The target is primosomal replication protein N from Betaproteobacteria, possibly one domain of it.

Target sequence: MNHFTLTAILVSKDAIRFTPAGIPVMHCQLEHSGQANEVGVARKIQMSVEAIAIGPIQKDLEQMDLGAQAVFEGFLAPKTLRNQRLVFHITHIQLKN

Starting binder, an antibody Fv with each chain numbered sequentially (HC is the heavy chain, LC the light chain): VH: EVKLVESGGGLVQPGGSLKLSCATSGFTFSDYMMYWVRQNSEKRLEWVAFISSDGAMTFYADIVKGRFTISRDNAKNTLYLQMSRLKSEDTAMYYCTRLQIDGKGPLGGKNRLADWGQGTLVTVSA VL: DIQMTQTTSSLSASLGDRVTISCRASQDIDDEVNWYQQKPDGTVKLLIFYTDELESGVPSRFSGSGSGTDYSLTISNLEQEDIATYFCQQFLYVNATFGGGTKLEIL

Here is the predicted structure of the unmutated complex.
Amino acid sequence: MNHFTLTAILVSKDAIRFTPAGIPVMHCQLEHSGQANEVGVARKIQMSVEAIAIGPIQKDLEQMDLGAQAVFEGFLAPKTLRNQRLVFHITHIQLKN
Amino acid sequence: EVKLVESGGGLVQPGGSLKLSCATSGFTFSDYMMYWVRQNSEKRLEWVAFISSDGAMTFYADIVKGRFTISRDNAKNTLYLQMSRLKSEDTAMYYCTRLQIDGKGPLGGKNRLADWGQGTLVTVSA
Amino acid sequence: DIQMTQTTSSLSASLGDRVTISCRASQDIDDEVNWYQQKPDGTVKLLIFYTDELESGVPSRFSGSGSGTDYSLTISNLEQEDIATYFCQQFLYVNATFGGGTKLEIL
């Protein structure tokens, strides 16, 4: 199972691009700021996450304002077969009201 | 085997129009997406326009959008480029190219222009 | 748009030499890099696609390498027919962009 949930702020998003097959693609950067319990200790976590929205979900990302907070669901994958840097592939976005 | 033969280039004044043709043979034209690519006087290669195999989907480089129209006639195995409101910066050798894709995911298609014509020259000069 | 930079515009070498032509992308392009050969008569041929895959009929003395933003074409055992201009291309998206080209001459 490769499924992750991240509460984050949308910090930046790139212009929409299309593959030669016509599939929409949008890269973005997410920022997480929160706390996690580890070995009984709460620790502050602040991190930037490289993310991508491919296909229909790209439209939901396009409609988000920068600075908006949401719960992002998706999976982690290497950037390419030859580059093991992780990218968060967004599959669902739930805005915080 | 695979042949792409461009025609319709020539000398035209700024503001003028030309229609380029690319006659194809040696493959099932209706199965392939196509590109127009141009090479300017500084020898830089630039994509111009894309068309899907059925002609339903098209994309254009920003510098030609609204002025150029890519089209195809699959019954005649011919690709076209209608150029309007031509500018001096449109002066180039125009190549007809065949797109190949063989990846299986939404990304990583191994996209490439596998076949190129010899080109047709368009000169826009006052 | 993604910019592709070939900093070397021309290059001279001798028959039998090994040369490397470099190409840099303005952002990561996920290995979707192609190399094209343009002969002096204007004929353009695909040599390498997806960073390092040889197009059918291309001699094995051509090879490609790279990742991320930095890519290269290597030609081993240079032959007379290798006199050409070599272009890299990113083709991750429909708006494909080309490097400025590297003209190879053989002394």
């Amino acid at each position: 199972m490769n499924h992750f949930t991240l509460t984050a702020i949308l910090v930046s998003k790139d212009a929409i691009r299309f593959t030669p097959a016509g599939i929409p693609v949008m890269h973005c950067q997410l920022e997480h700021s929160g706390q996690a319990n580890e070995v009984g200790v709460a620790r502050k976590i602040q991190m930037s996450v490289e993310a991508i929205a491919i296909g229909p979900i790209q439209k939901d990302l396009e409609q988000m304002d920068l600075g908006a907070q949401a719960v992002f669901e998706g999976f982690l994958a290497p950037k390419t077969l030859r580059n093991q840097r992780l990218v968060f592939h967004i599959t669902h976005i739930q805005l915080k009201n | 085997e695979v042949k792409l033969v461009e025609s319709g280039g020539g000398l035209v004044q700024p503001g003028g129009s030309l229609k380029l043709s690319c006659a194809t043979s040696g493959f099932t034209f209706s199965d392939y997406m196509m590109y127009w690519v141009r090479q300017n006087s500084e020898k830089r290669l630039e994509w111009v326009a894309f068309i899907s195999s059925d002609g339903a989907m098209t994309f254009y480089a920003d510098i030609v959008k609204g002025r150029f129209t890519i089209s195809r006639d699959n019954a005649k195995n011919t690709l076209y480029l209608q150029m309007s409101r031509l500018k001096s910066e449109d002066t180039a050798m125009y190549y007809c190219t065949r797109l190949q894709i063989d990846g299986k995911g939404p990304l990583g298609g191994k996209n490439r222009l596998a076949d190129w014509g010899q080109g047709t020259l368009v000169t826009v000069s006052a | 748009d993604i910019q592709m930079t070939q900093t070397t515009s021309s290059l001279s070498a001798s028959l039998g030499d090994r040369v490397t032509i470099s190409c840099r992308a303005s952002q990561d392009i996920d290995d979707e890099v192609n190399w094209y050969q343009q002969k002096p008569d204007g004929t353009v041929k695909l040599l390498i696609f997806y960073t390092d895959e040889l197009e059918s009929g291309v001699p094995s003395r051509f090879s490609g390498s790279g990742s991320g933003t930095d890519y290269s074409l290597t030609i081993s055992n240079l032959e007379q027919e290798d006199i050409a201009t070599y272009f890299c291309q990113q083709f991750l998206y429909v708006n494909a962009t080309f490097g400025g080209g590297t003209k190879l001459e053989i002394l």

Everything here is computed: a structure prediction model supplies the poses, and its interface score, not a laboratory assay, decides whether a mutation counts as better, worse or neutral.

## Trial 1: LC Phe91 to tyrosine

The first candidate carries one mutation in CDR-L3, LC phenylalanine 91 to tyrosine. In terms of binding the target, this mutation presumably makes the binder far inferior to the parent sequence, here the starting binder, which stays in place. In the parent, LC Phe91 lies against the target's Pro20. The model cannot place Tyr91 with confidence, so that contact is no longer dependable. The two side chains differ only by a hydroxyl, so the likely problem is a polar group brought into a greasy contact with proline.

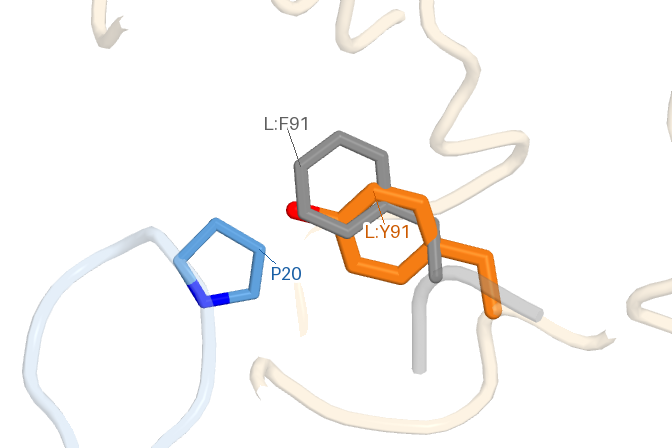
Close-up of LC phenylalanine 91 to tyrosine, with the old side chain in gray, the new one in orange and the target's Pro20 in blue. Throughout, dashed lines are the polar contacts of just the one model drawn; some don't hold up in repeat predictions, and the text doesn't count them.

## Trial 2: LC Asp52 to alanine, LC Tyr93 to phenylalanine

This candidate pairs LC aspartate 52 to alanine, in CDR-L2, with LC tyrosine 93 to phenylalanine, in CDR-L3. In this binder, the pair is predicted to reduce binding, and the parent sequence is unchanged. LC Asp52 starts out in a salt bridge with the target's Arg82, while LC Tyr93 rests on the target's Arg17 and Phe18 and hydrogen-bonds to its His27. Neither replacement settles into a reliable position. Alanine has no charge to offer Arg82 and phenylalanine has no hydroxyl for His27, so either loss could contribute; the pair does not show which matters more.

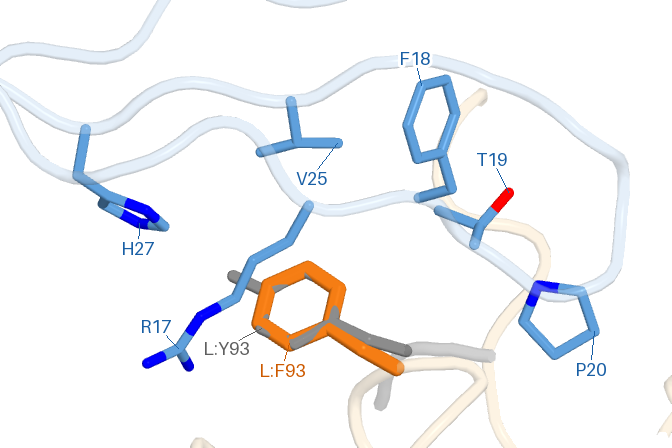
Close-up of LC tyrosine 93 to phenylalanine, near the target's Arg17, Phe18 and His27.

## Trial 3: LC Phe91 to tyrosine, LC Asn95 to lysine

Two CDR-L3 mutations come together here: LC phenylalanine 91 to tyrosine and LC asparagine 95 to lysine. Once they are introduced, the binder becomes a much weaker binder in the model's estimate, and the parent sequence stays as it was. LC Phe91 again gives up a dependable contact with the target's Pro20. LC Asn95 has no steady contact to lose, and Lys95 finds no trustworthy position either. Tyrosine 91 alone already brings a large predicted loss, so it probably accounts for much of this one; what the lysine adds cannot be read from the pair.

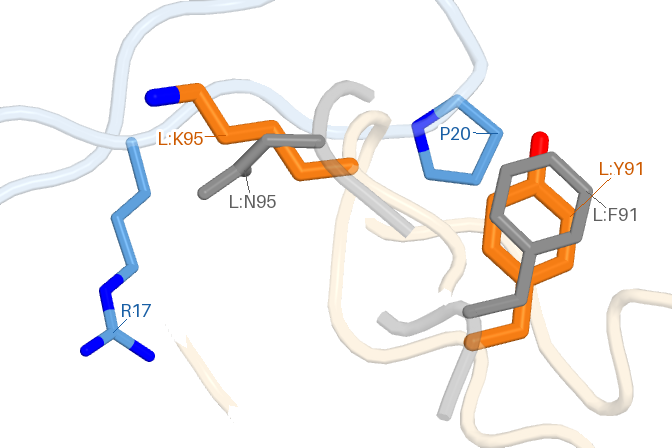
Close-up of LC phenylalanine 91 to tyrosine and LC asparagine 95 to lysine, with the target's Arg17 and Pro20.

## Trial 4: LC Asp31 to proline

The single mutation is LC aspartate 31 to proline, in CDR-L1. In terms of binding the target, it presumably makes the binder about on par with the parent sequence, which is kept. LC Asp31 hydrogen-bonds to the target's Thr80 in the parent. Proline's side chain cannot form such a bond, and Pro31 only grazes the target's Leu81 instead. The even result suggests that the Thr80 bond contributes little on its own.

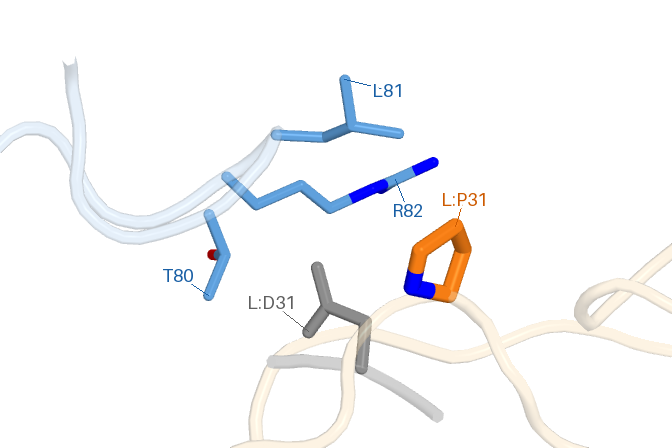
Close-up of LC aspartate 31 to proline, near the target's Thr80, Leu81 and Arg82.

## Trial 5: HC Gly108 to threonine

This candidate changes one residue of CDR-H3, HC glycine 108 to threonine. In this binder, the mutation is predicted to boost binding, and the candidate becomes the new parent sequence. HC Gly108 has no steady contact with the target, and Thr108 makes only a marginal one with the target's Leu81. Elsewhere, HC Leu107 now also reaches the target's Ile52, and LC Val94 gains a contact with its Pro20. Glycine is the most flexible residue, so threonine may help by steadying the loop, though that is an inference and the small direct contact does not prove it.

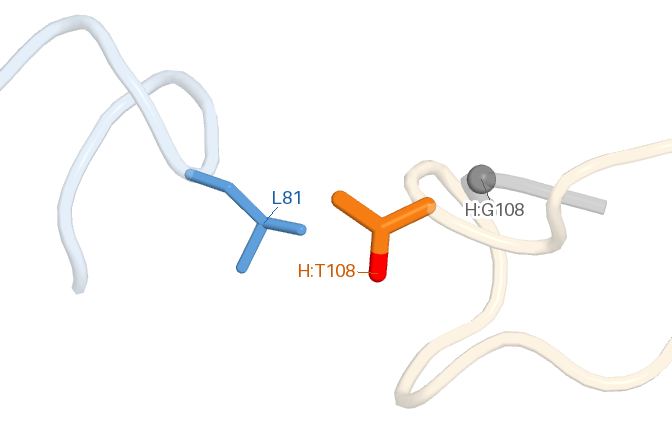
Close-up of HC glycine 108 to threonine, near the target's Leu81.

## Trial 6: LC Glu53 to isoleucine, LC Phe91 to leucine

The mutations are LC glutamate 53 to isoleucine, in CDR-L2, and LC phenylalanine 91 to leucine, in CDR-L3. Once both are introduced, the binder becomes neither a clearly tighter nor a clearly weaker binder, as modelled, and the parent sequence with HC Thr108 carries on. Position 53 has no steady target contact before or after. Leu91 keeps the contact with the target's Pro20, plausibly because leucine is also greasy. Around them, HC Phe50 gains Pro20 and LC Asp28 gains a salt bridge with the target's Lys79, while HC Leu107 loses Ile52. These shifts may offset one another.

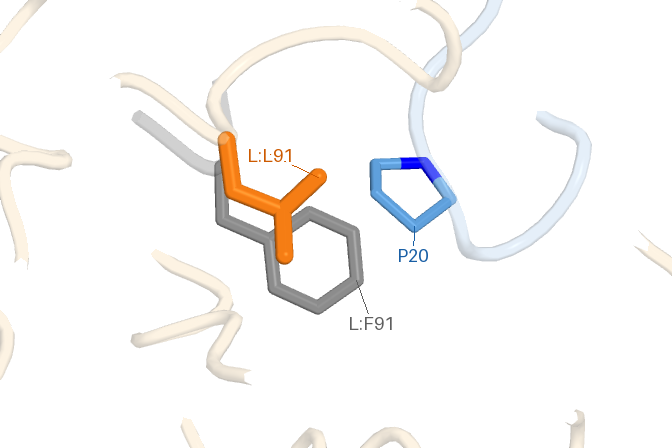
Close-up of LC phenylalanine 91 to leucine, against the target's Pro20.

## Trial 7: HC Phe59 to leucine, LC Tyr93 to proline

Here HC phenylalanine 59 to leucine, in CDR-H2, joins LC tyrosine 93 to proline, in CDR-L3. In terms of binding the target, the pair presumably makes the binder far inferior to the parent sequence, which remains. Both original residues lie on the target's Phe18, and LC Tyr93 also covers its Arg17. Neither Leu59 nor Pro93 has a dependable pose. The likely cost is the loss of two aromatic rings beside an aromatic target residue, but the candidate does not divide that cost between the chains.

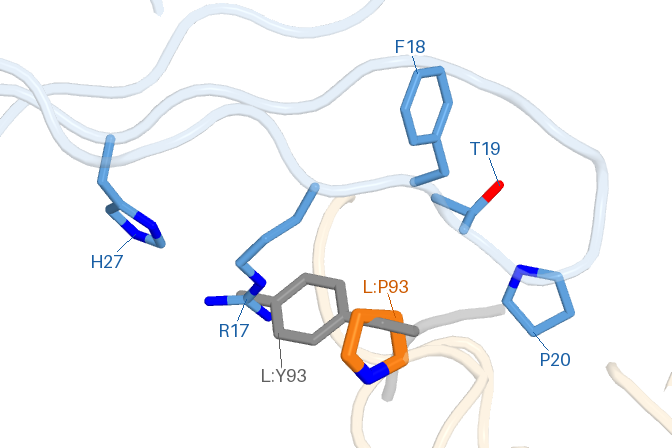
Close-up of LC tyrosine 93 to proline, near the target's Arg17, Phe18 and His27.

## Trial 8: HC Met57 to arginine, HC Leu107 to valine

Two heavy-chain mutations are combined: HC methionine 57 to arginine, in CDR-H2, and HC leucine 107 to valine, in CDR-H3. In this binder, the pair is predicted to boost binding, and both mutations pass into the new parent sequence. The direct contacts do not foretell this. Arg57 touches the target's Ala21 and Gly22 only lightly, where Met57 sat firmly on Gly22, and Val107 drops Leu107's contacts with the target's Val25, Ile52 and Ile54. Nearby, however, HC Tyr35 gains a hydrogen bond to the backbone of the target's Pro20, and HC Phe50 now covers Ala21 and Gly22. These gains may outweigh the losses, but neither mutation can claim the credit alone.

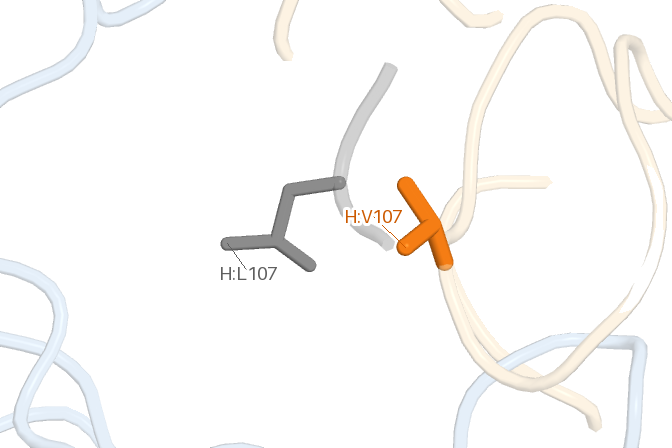
Close-up of HC leucine 107 to valine, the old binder laid onto the new pose, with no target residue near enough to be drawn.

## Trial 9: HC Tyr35 to leucine, HC Arg57 to asparagine

This candidate takes HC tyrosine 35 to leucine, in CDR-H1, and HC arginine 57 to asparagine, in CDR-H2. Once both are introduced, the binder becomes a much weaker binder by prediction, and the parent sequence stands. Leucine has no hydroxyl, so the hydrogen bond from Tyr35 to the backbone of the target's Pro20 disappears. Asn57, shorter and uncharged, loses Arg57's light touch on Ala21 and Gly22. HC Phe50 moves off those two residues and onto Pro20, where HC Ile101 also gains a contact. Those gains evidently do not compensate in the model, and the two mutations remain entangled.

## Trial 10: HC Met33 to isoleucine, LC Phe91 to methionine

The pair is HC methionine 33 to isoleucine, in CDR-H1, and LC phenylalanine 91 to methionine, in CDR-L3. In terms of binding the target, it presumably makes the binder far inferior to the parent sequence, which is retained. Yet the listed contacts survive: Ile33 still meets the target's Ala21, and Met91 still meets its Pro20. The contacts therefore do not explain the size of the drop. Keeping a neighbor is not the same as fitting it well.

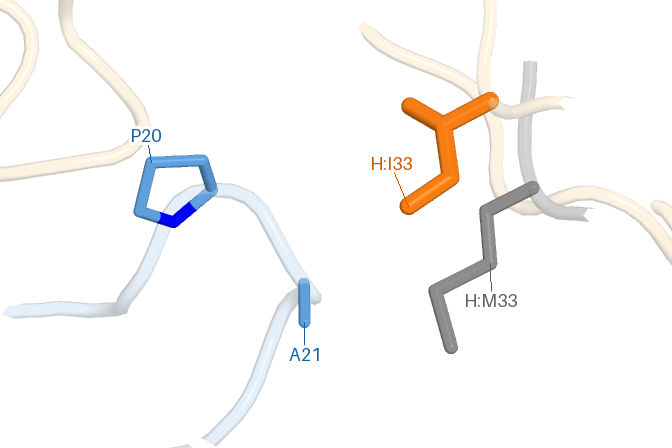
Close-up of HC methionine 33 to isoleucine, near the target's Pro20 and Ala21.

## Trial 11: HC Met33 to histidine, HC Gly109 to threonine

Here HC methionine 33 to histidine, in CDR-H1, comes with HC glycine 109 to threonine, in CDR-H3. In this binder, the pair is predicted to boost binding, and both mutations enter the new parent sequence. His33 keeps the contact with the target's Ala21. Gly109 has no steady contact, whereas Thr109 rests against the target's Leu81. A side chain where glycine has none is a plausible source of the gain, but histidine may contribute too, and the pair does not separate them.

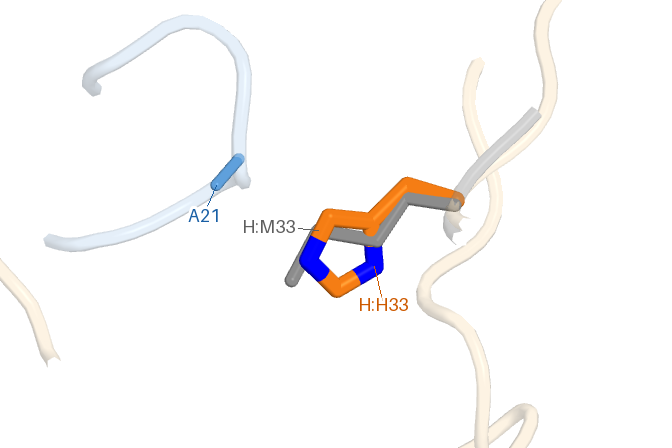
Close-up of HC methionine 33 to histidine, beside the target's Ala21.

## Trial 12: LC Glu32 to glutamine, LC Phe91 to leucine

Two light-chain mutations are tested: LC glutamate 32 to glutamine, in CDR-L1, and LC phenylalanine 91 to leucine, in CDR-L3. Once they are introduced, the binder becomes a weaker binder in the prediction, and the parent sequence is unchanged. Position 32 has no steady target contact in either version, and Leu91 still reaches the target's Pro20. HC Phe50 and HC Ile101 gain contacts around Pro20 and Ala21, but HC Tyr35 loses its hydrogen bond to Pro20's backbone. That lost bond may matter, though the pair leaves the cause open.

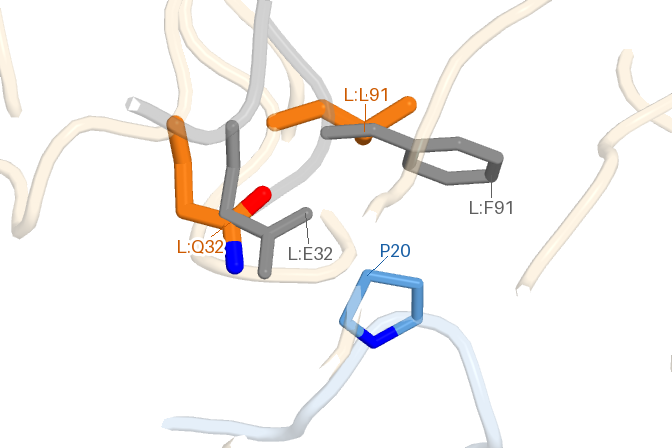
Close-up of LC phenylalanine 91 to leucine and LC glutamate 32 to glutamine, with the target's Pro20.

## Trial 13: HC Lys110 to isoleucine, LC Phe91 to leucine

This candidate joins HC lysine 110 to isoleucine, in CDR-H3, to LC phenylalanine 91 to leucine, in CDR-L3. In terms of binding the target, the pair presumably makes the binder far inferior to the parent sequence, which is kept. HC Lys110 lies along the target's Leu81, and Ile110 has no steady contact there. Leu91 holds on to Pro20, but HC Tyr35 again loses its backbone hydrogen bond and HC Phe50 leaves Gly22. Isoleucine is greasy but shorter than lysine, so reach may count for more than greasiness at position 110.

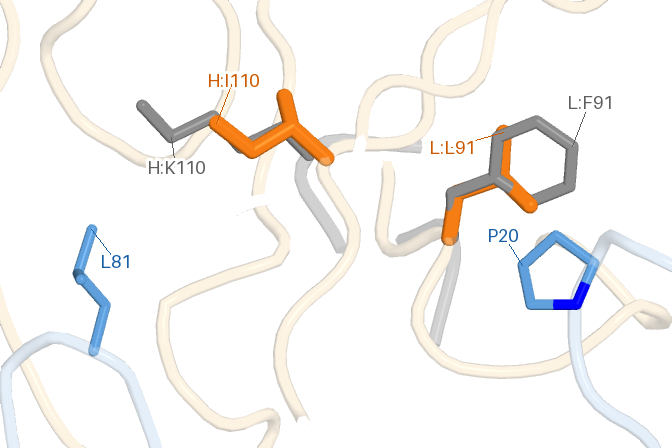
Close-up of LC phenylalanine 91 to leucine and HC lysine 110 to isoleucine, with the target's Pro20 and Leu81.

## Trial 14: HC Ala56 to serine

The one mutation is HC alanine 56 to serine, in CDR-H2. In this binder, it is predicted to leave binding about the same, and the parent sequence stays. Neither Ala56 nor Ser56 has a steady contact with the target. A small side chain replaces another small one away from the interface, which fits the even result.

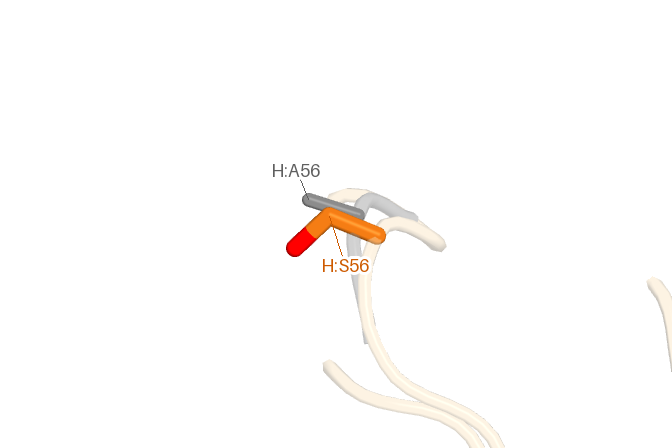
Close-up of HC alanine 56 to serine, with no target residue close enough to be drawn.

## Trial 15: HC Lys110 to valine, LC Phe91 to glycine

HC lysine 110 to valine and LC phenylalanine 91 to glycine place one mutation in each chain's third CDR. Once both are introduced, the binder becomes a far weaker binder, as computed, and the parent sequence remains. Val110 loses the contact with the target's Leu81, and Gly91 barely meets its Pro20. HC Tyr35's hydrogen bond to Pro20's backbone goes as well, while HC Ile101 gains Ala21. Both replacements are smaller than the originals, so lost contact area is a reasonable explanation, shared between them in unknown proportion.

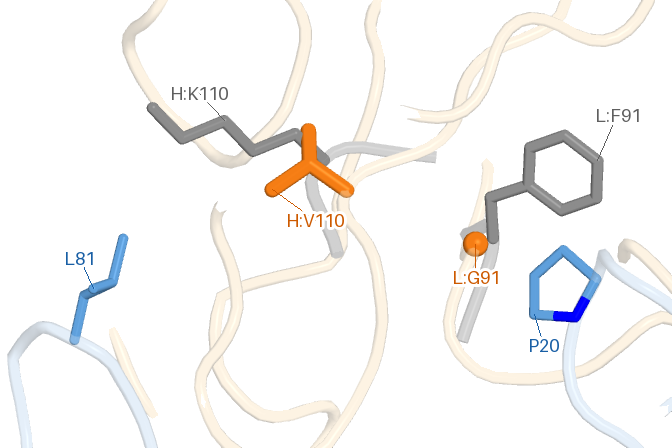
Close-up of LC phenylalanine 91 to glycine and HC lysine 110 to valine, with the target's Pro20 and Leu81.

## Trial 16: LC Asp52 to serine, LC Leu92 to isoleucine

The mutations are LC aspartate 52 to serine, in CDR-L2, and LC leucine 92 to isoleucine, in CDR-L3. In terms of binding the target, they presumably make the binder inferior to the parent sequence, which is not replaced. Ser52 is uncharged and loses the salt bridge with the target's Arg82. LC Glu53's salt bridge to Arg82 and LC Tyr50's backbone hydrogen bond to it also vanish, although LC Asp31 forms a new salt bridge there. Position 92 brushes the target's Thr19 and Pro20 before and after. The weakened hold on Arg82 is the likelier reason, but the pair does not prove it.

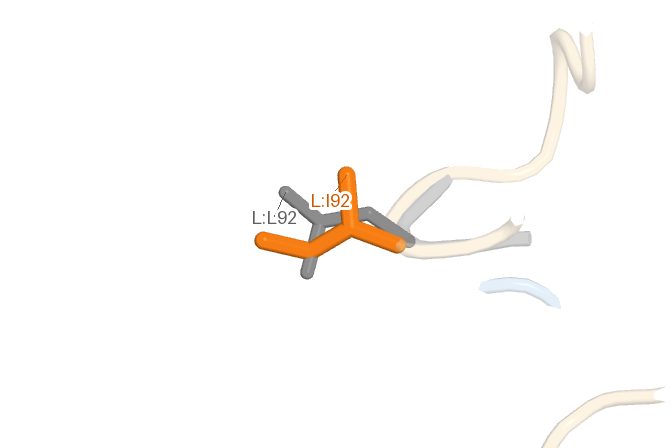
Close-up of LC leucine 92 to isoleucine, with no target residue close enough to be drawn.

## Trial 17: HC Arg57 to methionine, LC Phe91 to leucine

Here HC arginine 57 to methionine, in CDR-H2, is paired with LC phenylalanine 91 to leucine, in CDR-L3. In this binder, the pair is predicted to reduce binding greatly, and the parent sequence holds. Arg57 now both covers the target's Gly22 and hydrogen-bonds to its backbone; Met57 keeps only the first of these. Leu91 stays on Pro20, but HC His33 and HC Phe50 lose Ala21, and HC Tyr35 loses its bond to Pro20's backbone. Methionine's inability to replace arginine's hydrogen bond probably contributes, alongside whatever leucine 91 costs.

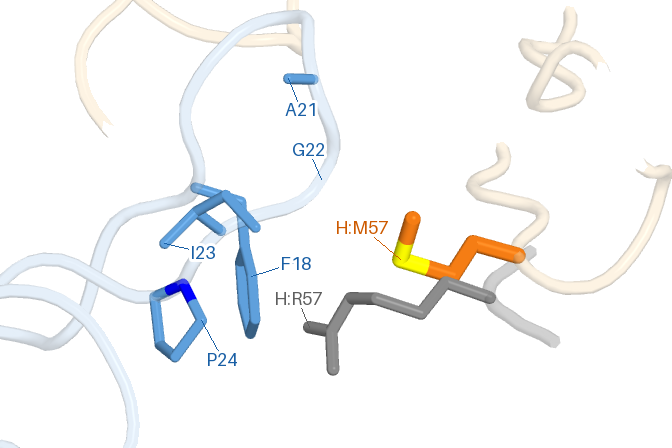
Close-up of HC arginine 57 to methionine, near the target's Ala21 and Gly22.

## Trial 18: LC Tyr50 to asparagine, LC Phe91 to valine

This candidate combines LC tyrosine 50 to asparagine, in CDR-L2, with LC phenylalanine 91 to valine, in CDR-L3. Once both are introduced, the binder becomes a much weaker binder in the model's view, and the parent sequence is not displaced. LC Tyr50 covers the target's Leu81 and Arg82 and makes a backbone hydrogen bond to Arg82; Asn50 has no steady contact. Val91 only skims Pro20. HC His33, Tyr35 and Phe50 also lose contacts around Pro20 and Ala21, despite some new ones at Pro20. Two smaller side chains probably cover the target less well, with the blame undivided.

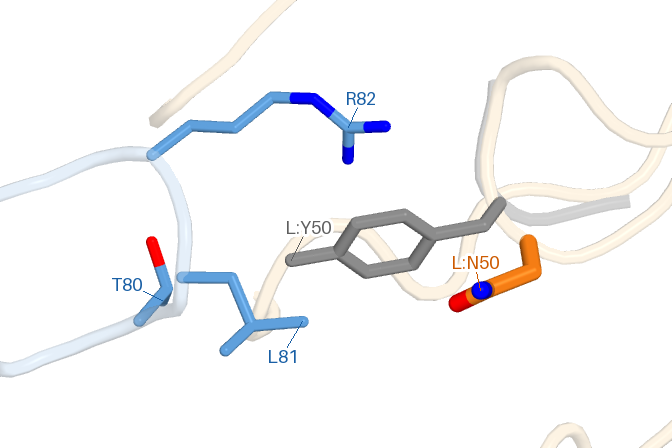
Close-up of LC tyrosine 50 to asparagine, near the target's Thr80, Leu81 and Arg82.

## The overall best

The best candidate is the one from trial 11. It carries HC His33, Arg57, Val107, Thr108 and Thr109, and its predicted binding is far better than the starting binder's.

Final binder: VH: EVKLVESGGGLVQPGGSLKLSCATSGFTFSDYHMYWVRQNSEKRLEWVAFISSDGARTFYADIVKGRFTISRDNAKNTLYLQMSRLKSEDTAMYYCTRLQIDGKGPVTTKNRLADWGQGTLVTVSA VL: DIQMTQTTSSLSASLGDRVTISCRASQDIDDEVNWYQQKPDGTVKLLIFYTDELESGVPSRFSGSGSGTDYSLTISNLEQEDIATYFCQQFLYVNATFGGGTKLEIL

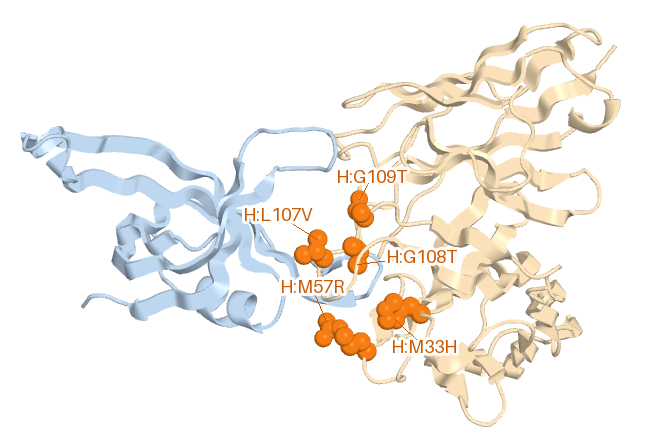
The whole final complex, with the target in pale blue, the binder in pale orange and the side chains that differ from the start as orange spheres.

## What this target wants from a binder

The predictions favor a greasy, aromatic light-chain residue over the target's Pro20. LC Phe91 is the safest choice: tyrosine alone is predicted to cost a great deal, and leucine is neutral in one pair but sits in losing pairs elsewhere. Methionine, valine and glycine appear only in pairs with large predicted losses.

Around the target's Phe18, the predictions favor keeping HC Phe59 and LC Tyr93, though their replacements are never tested alone. Near Pro20 to Gly22, they favor HC Tyr35 for its hydrogen bond, HC Phe50 for coverage and HC Arg57 for its reach to Gly22. HC His33 belongs to a winning pair, so its own share is uncertain.

The target's Arg82 calls for acidic partners. LC Asp52 is worth keeping, since both uncharged replacements fall in losing pairs, and LC Glu53 also forms a salt bridge in the final model. LC Tyr50 adds cover beside them. At Leu81, the predictions favor HC Lys110 over shorter greasy residues, with HC Thr109 adding contact. HC Thr108 is the only gain isolated to a single mutation.

What to avoid is trimming these contact residues, removing the negative charge that faces Arg82, or trusting a preserved contact as proof of a good fit. LC position 31 and HC position 56 look more forgiving, each on the evidence of one neutral mutation.